The starting design was a 65-residue minibinder against thiamine diphosphokinase from Coriobacteriia, and the modelling found no convincing way to seat it on the target. All structures and binding effects described here were computed, and none was measured experimentally.

Target sequence: MRRAALVGAVDFNADHYAKQDIHCTIAVDGGYAQLERAGIKPDIALGDFDSLGYVPTLGSTRVFPPIKDETDMELACRAAREEGCDELLLYGCLSRRLDHTIANLQLLAGLASFGVRAFGIGDTFAITALSAQGVRRIDFEAFDPTPLDEGSYGRCISVFACGGPADCVTEQGLAYTLEHEPLRNDISRGVSNEFTGTEASVLVESGSLLVCFPLGAWEHIKR

Starting binder: GKTRKEKVVEYLKEQSPKFDSLIEVLEDMIDNGASKEHLLEAFWFRTLDEEEIEDFEKFLDELYG

Here is the predicted structure of the unmutated complex.
């Protein structure tokens, strides 16, 4: 398993990044500045860098121009896949502009449907997508959830139907159990759940989900 | 004759080992009634090579008539 970090222009969680085994780091637009401030040299940079007046002297950073009819984050995902990465961590792309945030959440859902596991990484949360056709489940090891109580999300793991209703959802090992039940995308009941400390899982067998959880649960995701 | 699913699998194997990761994904998509356009999009995310994308699109156009 090879992991890529795709870094956008806003609110880069460098501390989380530094703890990961990253095969390929990709700067997306203003993400180059975020990485530079953190002392990180990207393997690939996307965007219009002609105005920067800088050419990497080592020759190791590949630079890509924008492509018509694609966002730079979509191009970054494709570049990461070409580099052989199986898991994508999207940093610096889930704040400031709501329309860009929504687009990136839709991108996560698309990637899941193509069998590509991807996570959006914020300061205190992570978000991923599940799709019945591809990446269908996320599993957590048993862990002591008490440290999560210090964070803004507490023990909360939230599950949303996306793109339409999700007709067959299973949530186990959490405070509330669902077993092969629909999760509606027009009501909030049944969306929020909580870690209890036992092994936990979310599975979708029809439709697609967004799953948001406290970043403190990250290291307990089963592989 | 061969099904559309069988032809897609054969195509992917003939192109490059890098597409082996798509075989199961595209099989599932075809079984679930995915459109030609959705199959192309999944392929798009696996490669940056414009010629590979164009060739696959042409293959799909012929396959779906």
């Amino acid at each position: 398993m090879r992991r890529a970090a795709l870094v956008g222009a806003v609110d880069f969680n460098a501390d989380h990044y530094a703890k990961q085994d990253i095969h390929c780091t990709i700067a997306v637009d203003g993400g180059y500045a975020q990485l530079e401030r953190a002392g990180i040299k990207p393997d690939i940079a996307l965007g219009d860098f002609d105005s920067l007046g800088y050419v990497p002297t080592l020759g190791s950073t590949r630079v890509f121009p924008p492509i018509k009819d694609e966002t730079d984050m979509e191009l970054a995902c494709r570049a990461a896949r070409e580099e052989g990465c199986d898991e994508l961590l999207l940093y610096g792309c889930l704040s400031r502009r709501l329309d860009h945030t929504i687009a990136n959440l839709q991108l996560l859902a698309g990637l899941a449907s193509f069998g590509v596991r991807a996570f959006g990484i914020g300061d205190t949360f992570a978000i991923t997508a599940l799709s019945a056709q591809g990446v269908r489940r996320i599993d957590f090891e048993a862990f002591d959830p008490t440290p999560l109580d210090e964070g803004s999300y507490g023990r909360c793991i939230s599950v949303f139907a996306c793109g339409g209703p999700a007709d067959c959802v299973t949530e186990q090992g959490l405070a509330y159990t669902l077993e092969h039940e629909p999760l509606r995308n027009d009501i909030s009941r049944g969306v929020s759940n909580e870690f209890t400390g036992t092994e936990a899982s979310v599975l979708v067998e029809s439709g697609s989900l967004l799953v948001c959880f406290p970043l403190g649960a990250w290291e307990h995701i089963k592989r | 004759g061969k099904t559309r699913k069988e032809k897609v699998v054969e195509y992917l194997k003939e192109q490059s080992p890098k597409f082996d990761s798509l075989i199961e994904v595209l099989e599932d998509m075809i079984d679930n009634g995915a459109s030609k356009e959705h199959l192309l999009e999944a392929f798009w995310f696996r490669t940056l090579d414009e010629e590979e994308i164009e060739d696959f699109e042409k293959f799909l156009d012929e396959l779906y008539g």

## Design 1

The binder received p.Met29Asn in a loop and p.His38Phe in helix 3. Neither original residue had contacts that could be trusted. The design ranked far better and became the incumbent. Asn29 hydrogen-bonded to the backbone and side chain of target Gln133, while Phe38 lay against target Ser113, Phe114 and Gln133. An amide and a nonpolar ring plausibly suited this mixed surface, though their contributions could not be separated.

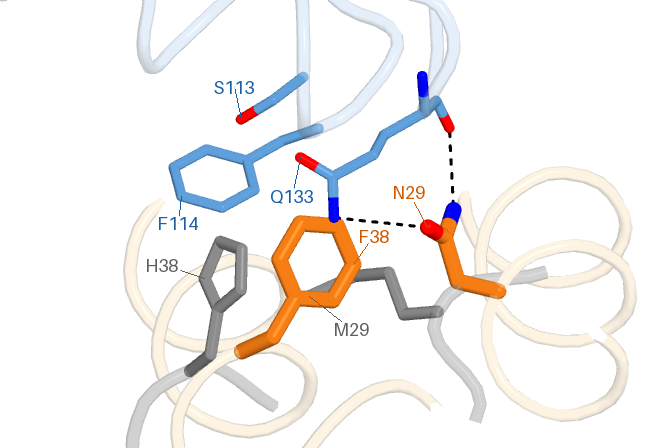
Substitutions p.His38Phe and p.Met29Asn, with old side chains gray, new ones orange, and target Ser113, Phe114 and Gln133 blue. These views use one predicted model apiece and draw its polar contacts as dashes; some don't hold up in repeat predictions, and the text doesn't count them.

## Design 2

This design combined p.Phe38Ile, p.Trp44Gly and p.Arg46Asp in helix 3 with p.Leu48Glu in the following loop. On the target, Phe38 had covered the Phe114 patch, Trp44 had touched Glu70 and Arg78, Arg46 had bonded to the Arg81 backbone, and Leu48 had rested on Phe64, Arg78, Ala79 and Glu82. The result ranked far worse, with no reliable placement. Loss of nonpolar packing was a likely cause, but no single substitution could be blamed.

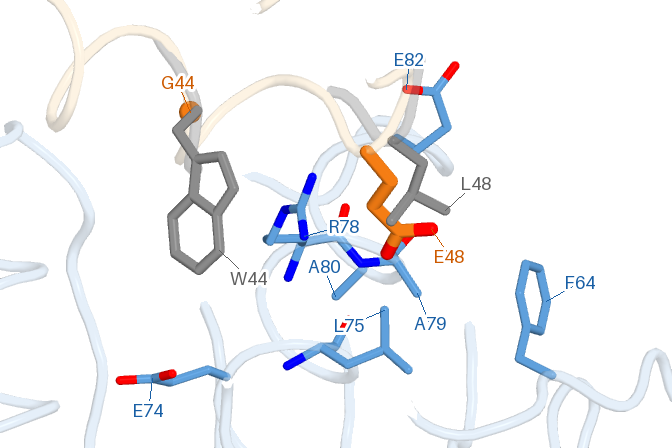
Substitutions p.Leu48Glu and p.Trp44Gly, overlaid on the earlier pose near target Phe64, Arg78, Ala79 and Glu82.

## Design 3

Alone, p.Leu48Asp replaced the leucine lying against target Phe64, Arg78, Ala79 and Glu82. It gave a far poorer predicted binder, whose position was uncertain. Aspartate probably both gave up hydrophobic contact and brought a negative charge near target Glu82.

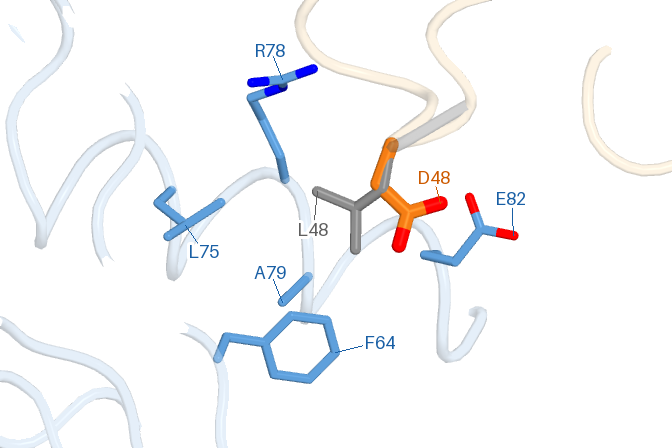
Substitution p.Leu48Asp, overlaid on the earlier pose beside target Phe64, Arg78, Ala79 and Glu82.

## Design 4

In helix 3, p.Glu41Trp changed a residue that leaned on target Phe114. The modelled interface deteriorated sharply, leaving no dependable pose. Although tryptophan can pair well with phenylalanine, its bulk may not have fitted here.

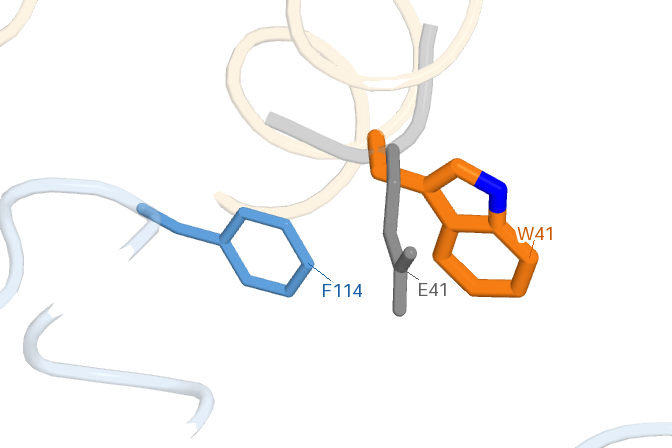
Substitution p.Glu41Trp beside target Phe114.

## Design 5

With p.Trp44Arg, the binder exchanged a ring that touched target Glu70 and Arg78 for a flexible, charged chain. The design ranked better and took over as incumbent. Arg44 kept only the position's backbone hydrogen bond to target Arg78. Elsewhere, binder Ser21 bonded to target Arg81, binder Phe45 reached target Glu74, and binder Arg46 moved its hydrogen bond from the target backbone at Arg81 to that at Phe114. The gain may have come from this resettling, or from positive charge near the target's glutamates.

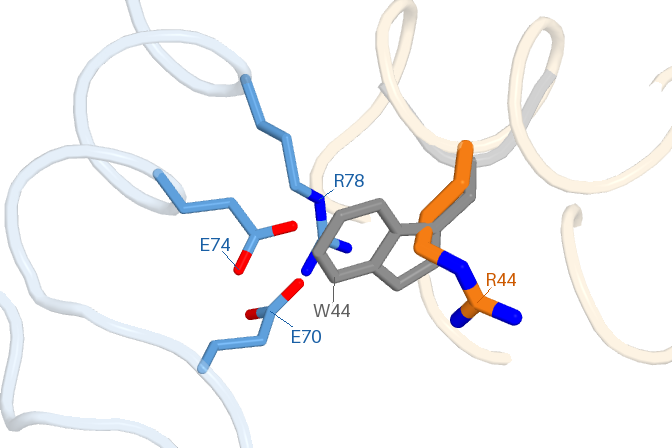
Substitution p.Trp44Arg with target Glu70, Glu74 and Arg78.

## Design 6

Next came p.Ser21Tyr in helix 2, p.Asn29Tyr and p.Leu48Gly in loops, and p.Glu50Met in helix 4. The old residues had supplied, respectively, a hydrogen bond to target Arg81, bonds to Gln133, packing around Ala79 and a salt bridge with Arg78. Together the changes were expected to hurt badly, and the binder could not be placed with confidence. Disturbing so many attachments at once was probably too much.

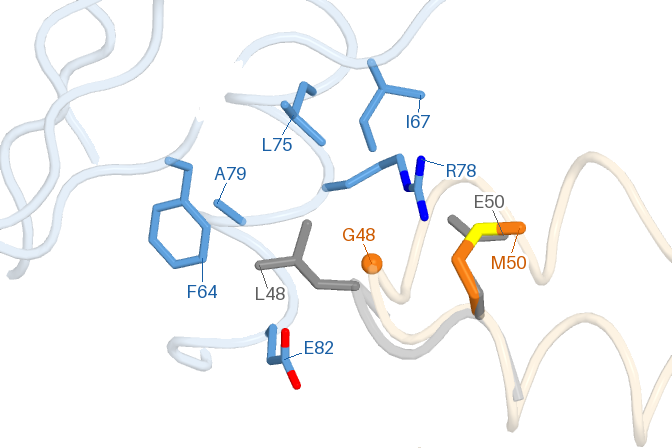
Substitutions p.Leu48Gly and p.Glu50Met, overlaid on the earlier pose near target Phe64, Arg78, Ala79 and Glu82.

## Design 7

The substitution p.Glu41Lys reversed the charge of a residue that touched target Phe114 and sat near the negative target Glu74. It ranked worse. Lys41 still touched Phe114 and the like-charge pairing was gone, so the contacts did not explain the decline.

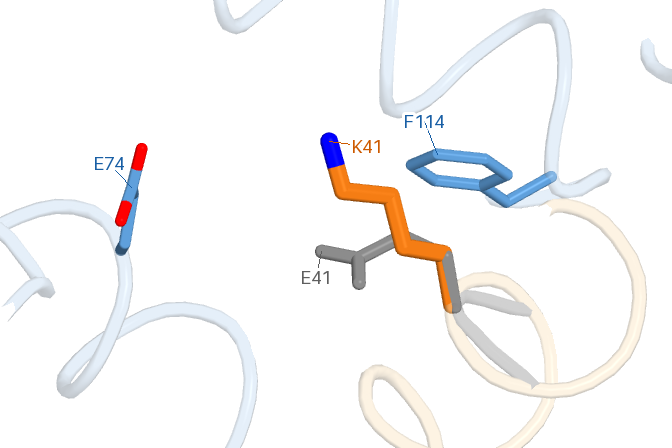
Substitution p.Glu41Lys with target Glu74 and Phe114.

## Design 8

In helix 1, p.Lys5Met and p.Val9Ile altered residues with no lasting target contact. They came with p.Ser21Gly and p.Arg46Tyr, at positions that had bonded to target Arg81 and the Phe114 backbone, respectively. The modelled interface deteriorated greatly. Tyr46 retained the backbone bond and met target Arg81 and Val116, and the backbone of binder Lys18 bonded to Arg81. However, Gly21 fell out of contact, and binder Asn29 lost its bond to the target Gln133 side chain. Those losses, or glycine loosening helix 2, may have outweighed the gains.

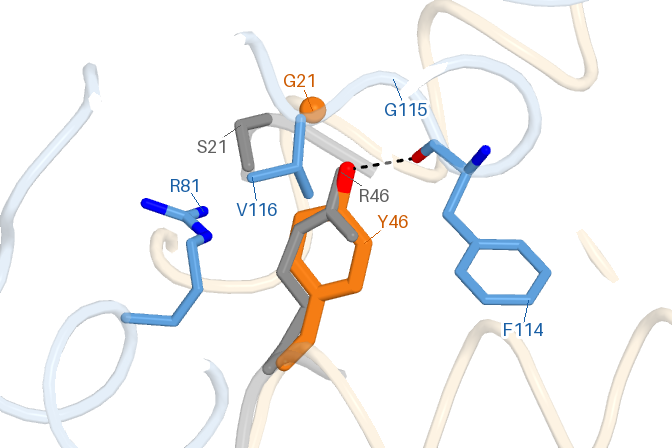
Substitutions p.Arg46Tyr and p.Ser21Gly with target Arg81, Phe114, Gly115 and Val116.

## Design 9

On its own, p.Ser21Pro replaced the serine bonded to target Arg81. This was a much poorer predicted binder. Pro21 found no steady partner, and binder Asn29 again lost its bond to the target Gln133 side chain. With these neighbours, proline apparently removed a polar contact and offered nothing in return.

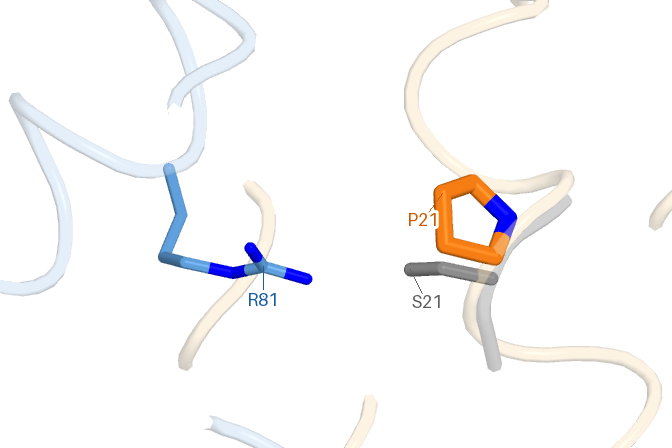
Substitution p.Ser21Pro beside target Arg81.

## Design 10

The substitutions were p.Val25Ile, p.Asn29Leu, p.Phe38Leu and p.Ala42Phe. Val25 had grazed the region around target Phe114, Phe38 and Ala42 had packed against that ring, and Asn29 had bonded to target Gln133. The design ranked far worse and lacked a credible pose. Crowding at position 42 and loss of the Asn29 amide or Phe38 ring were all possible causes.

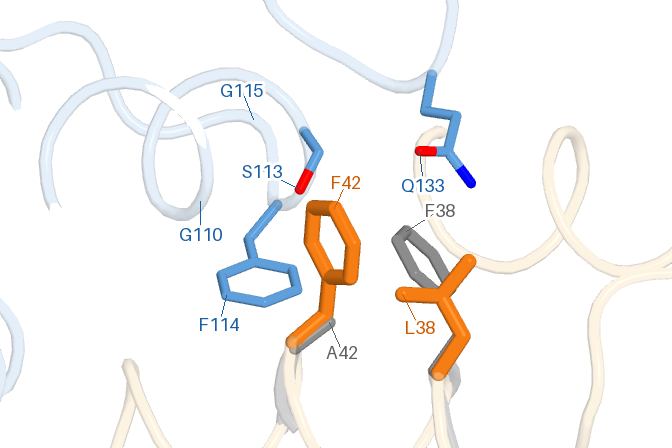
Substitutions p.Phe38Leu and p.Ala42Phe, overlaid on the earlier pose near target Ser113, Phe114 and Gln133.

## Design 11

In the loop after helix 3, p.Thr47Arg changed a residue whose backbone bonded to target Arg78. It was expected to hurt severely, and no trustworthy pose remained. Arginine can make the same backbone bond, so its length or its charge near Arg78 was the likelier problem.

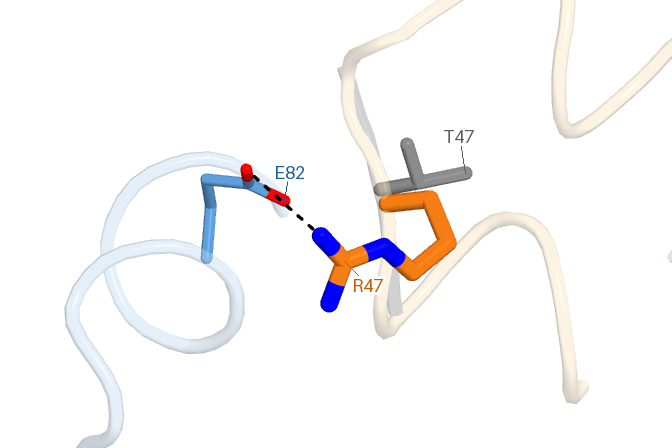
Substitution p.Thr47Arg beside target Glu82.

## Design 12

Here p.Val25Thr, p.Phe38His, p.Glu41Gln and p.Arg46Tyr altered residues surrounding target Phe114, which Val25 had brushed, Phe38 and Glu41 had rested on, and Arg46 had held by its backbone. The combination ranked far worse. Thr25, His38 and Gln41 all touched Phe114, and Tyr46 engaged target Arg81 and Val116. His38, however, missed target Ser113 and Gln133, and binder Asn29 and Phe45 lost some packing. A more polar ring at position 38 may have contributed.

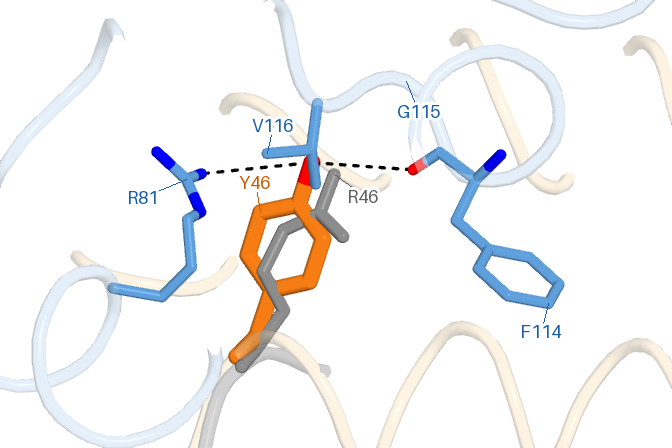
Substitution p.Arg46Tyr with target Arg81, Phe114, Gly115 and Val116.

## Design 13

This design joined p.Asp20Asn, p.Ser21Pro, p.Ile30Pro and p.Arg46Met. Asp20 and Ile30 had made no steady contact, Ser21 had bonded to target Arg81, and Arg46 had sat near that same positive residue while bonding to the target Phe114 backbone. The modelled interface improved, making this the incumbent.

Met46 packed against target Arg81, Phe114 and Val116, and Pro21 against target Arg81, Gly115 and Val116. Binder Lys18 gained contacts with target Arg81 and Glu82, and binder Thr47 bonded to Glu82, although Asn29 gave up its bond to the target Gln133 side chain. Methionine may have relieved charge repulsion and let proline, unfavorable alone, settle onto the surface. No design isolated that effect.

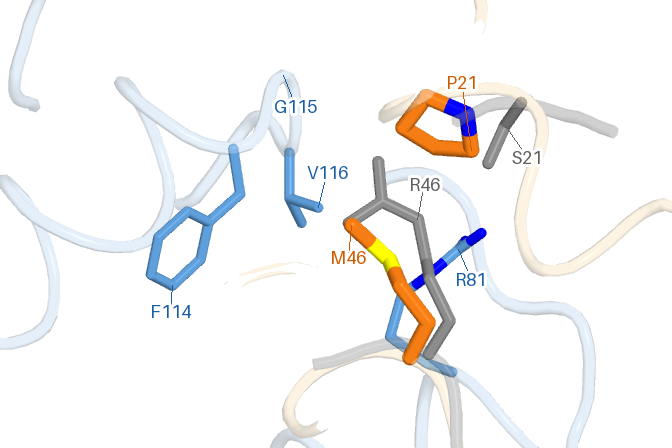
Substitutions p.Arg46Met and p.Ser21Pro with target Arg81, Phe114, Gly115 and Val116.

## Design 14

The single substitution p.Phe38Asn replaced the ring spanning target Ser113, Phe114 and Gln133. A far poorer predicted binder resulted. It adopted a different pose, with Asn38 against target Ser51, suggesting that the phenyl ring had helped anchor the earlier arrangement.

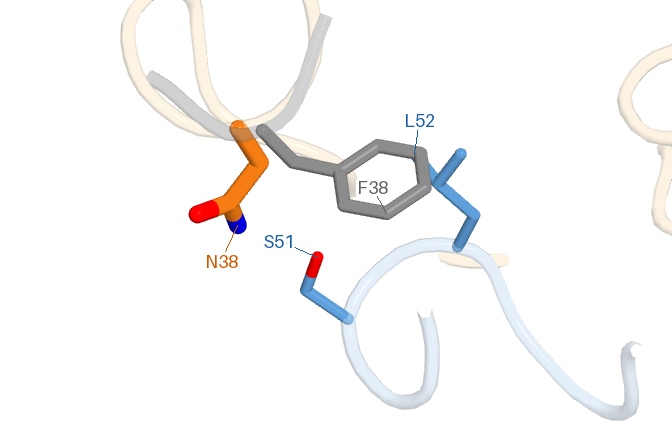
Substitution p.Phe38Asn near target Ser51 and Leu52, with the old binder overlaid on the new pose.

## Design 15

The binder received p.Arg44Phe, p.Phe45Tyr, p.Met46Gln and p.Glu50Phe. Arg44 and Glu50 had engaged target Arg78, Phe45 had touched target Glu74, Leu107, Leu111 and Phe114, and Met46 had covered target Arg81, Phe114 and Val116. The design ranked far worse. Phe44 added packing against Arg78, but Tyr45 missed Leu111, Gln46 made only a hydrogen bond to Arg81, and Phe50 lost the salt bridge. Polar groups at positions 45 and 46 probably suited the greasy surface less well, though the missing charge pair could also have mattered.

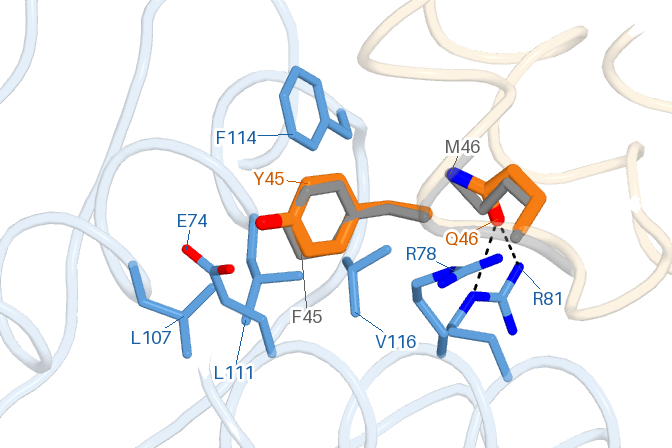
Substitutions p.Phe45Tyr and p.Met46Gln with target Arg81, Leu107, Leu111, Phe114 and Val116.

## The final design and what the predictions favored

Design 13 was the best overall and ranked far better than the start. It carried p.Asp20Asn, p.Ser21Pro, p.Met29Asn, p.Ile30Pro, p.His38Phe, p.Trp44Arg and p.Arg46Met.

Final binder: GKTRKEKVVEYLKEQSPKFNPLIEVLEDNPDNGASKEFLLEAFRFMTLDEEEIEDFEKFLDELYG

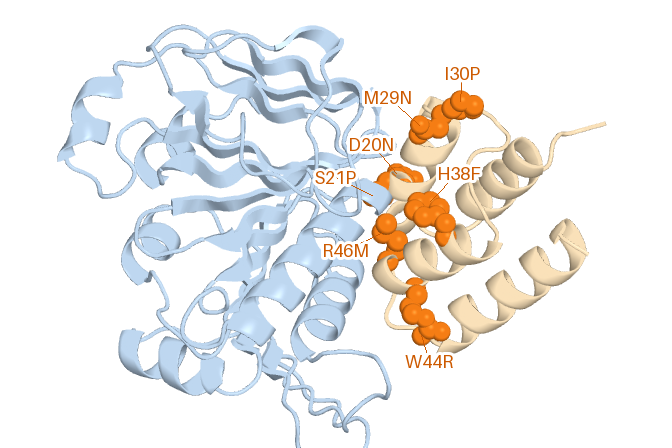
The final complex, with the target pale blue, the binder pale orange and side chains that differ from the start as orange spheres.

The predictions favored a largely nonpolar binder face around target Phe114, formed by Val25, Phe38, Ala42, Phe45 and Met46, with Leu48 making a second foothold near target Ala79. Single substitutions supported Phe38 and Leu48, while the case for the others rested on contacts and combined changes. Polar contacts bordered this face: binder Asn29 bonded to the target Gln133 backbone, Thr47 bonded to target Arg78 and Glu82, and Lys18 and Glu50 formed salt bridges with target Glu82 and Arg78, respectively.

The models also preferred arginine to tryptophan at binder position 44, and glutamate to lysine or tryptophan at 41. Proline at 21 was favored only in the combination that included Met46. The clearest things to avoid for predicted binding were small polar residues at 38 or 48, a bulky ring at 41 and arginine at 47.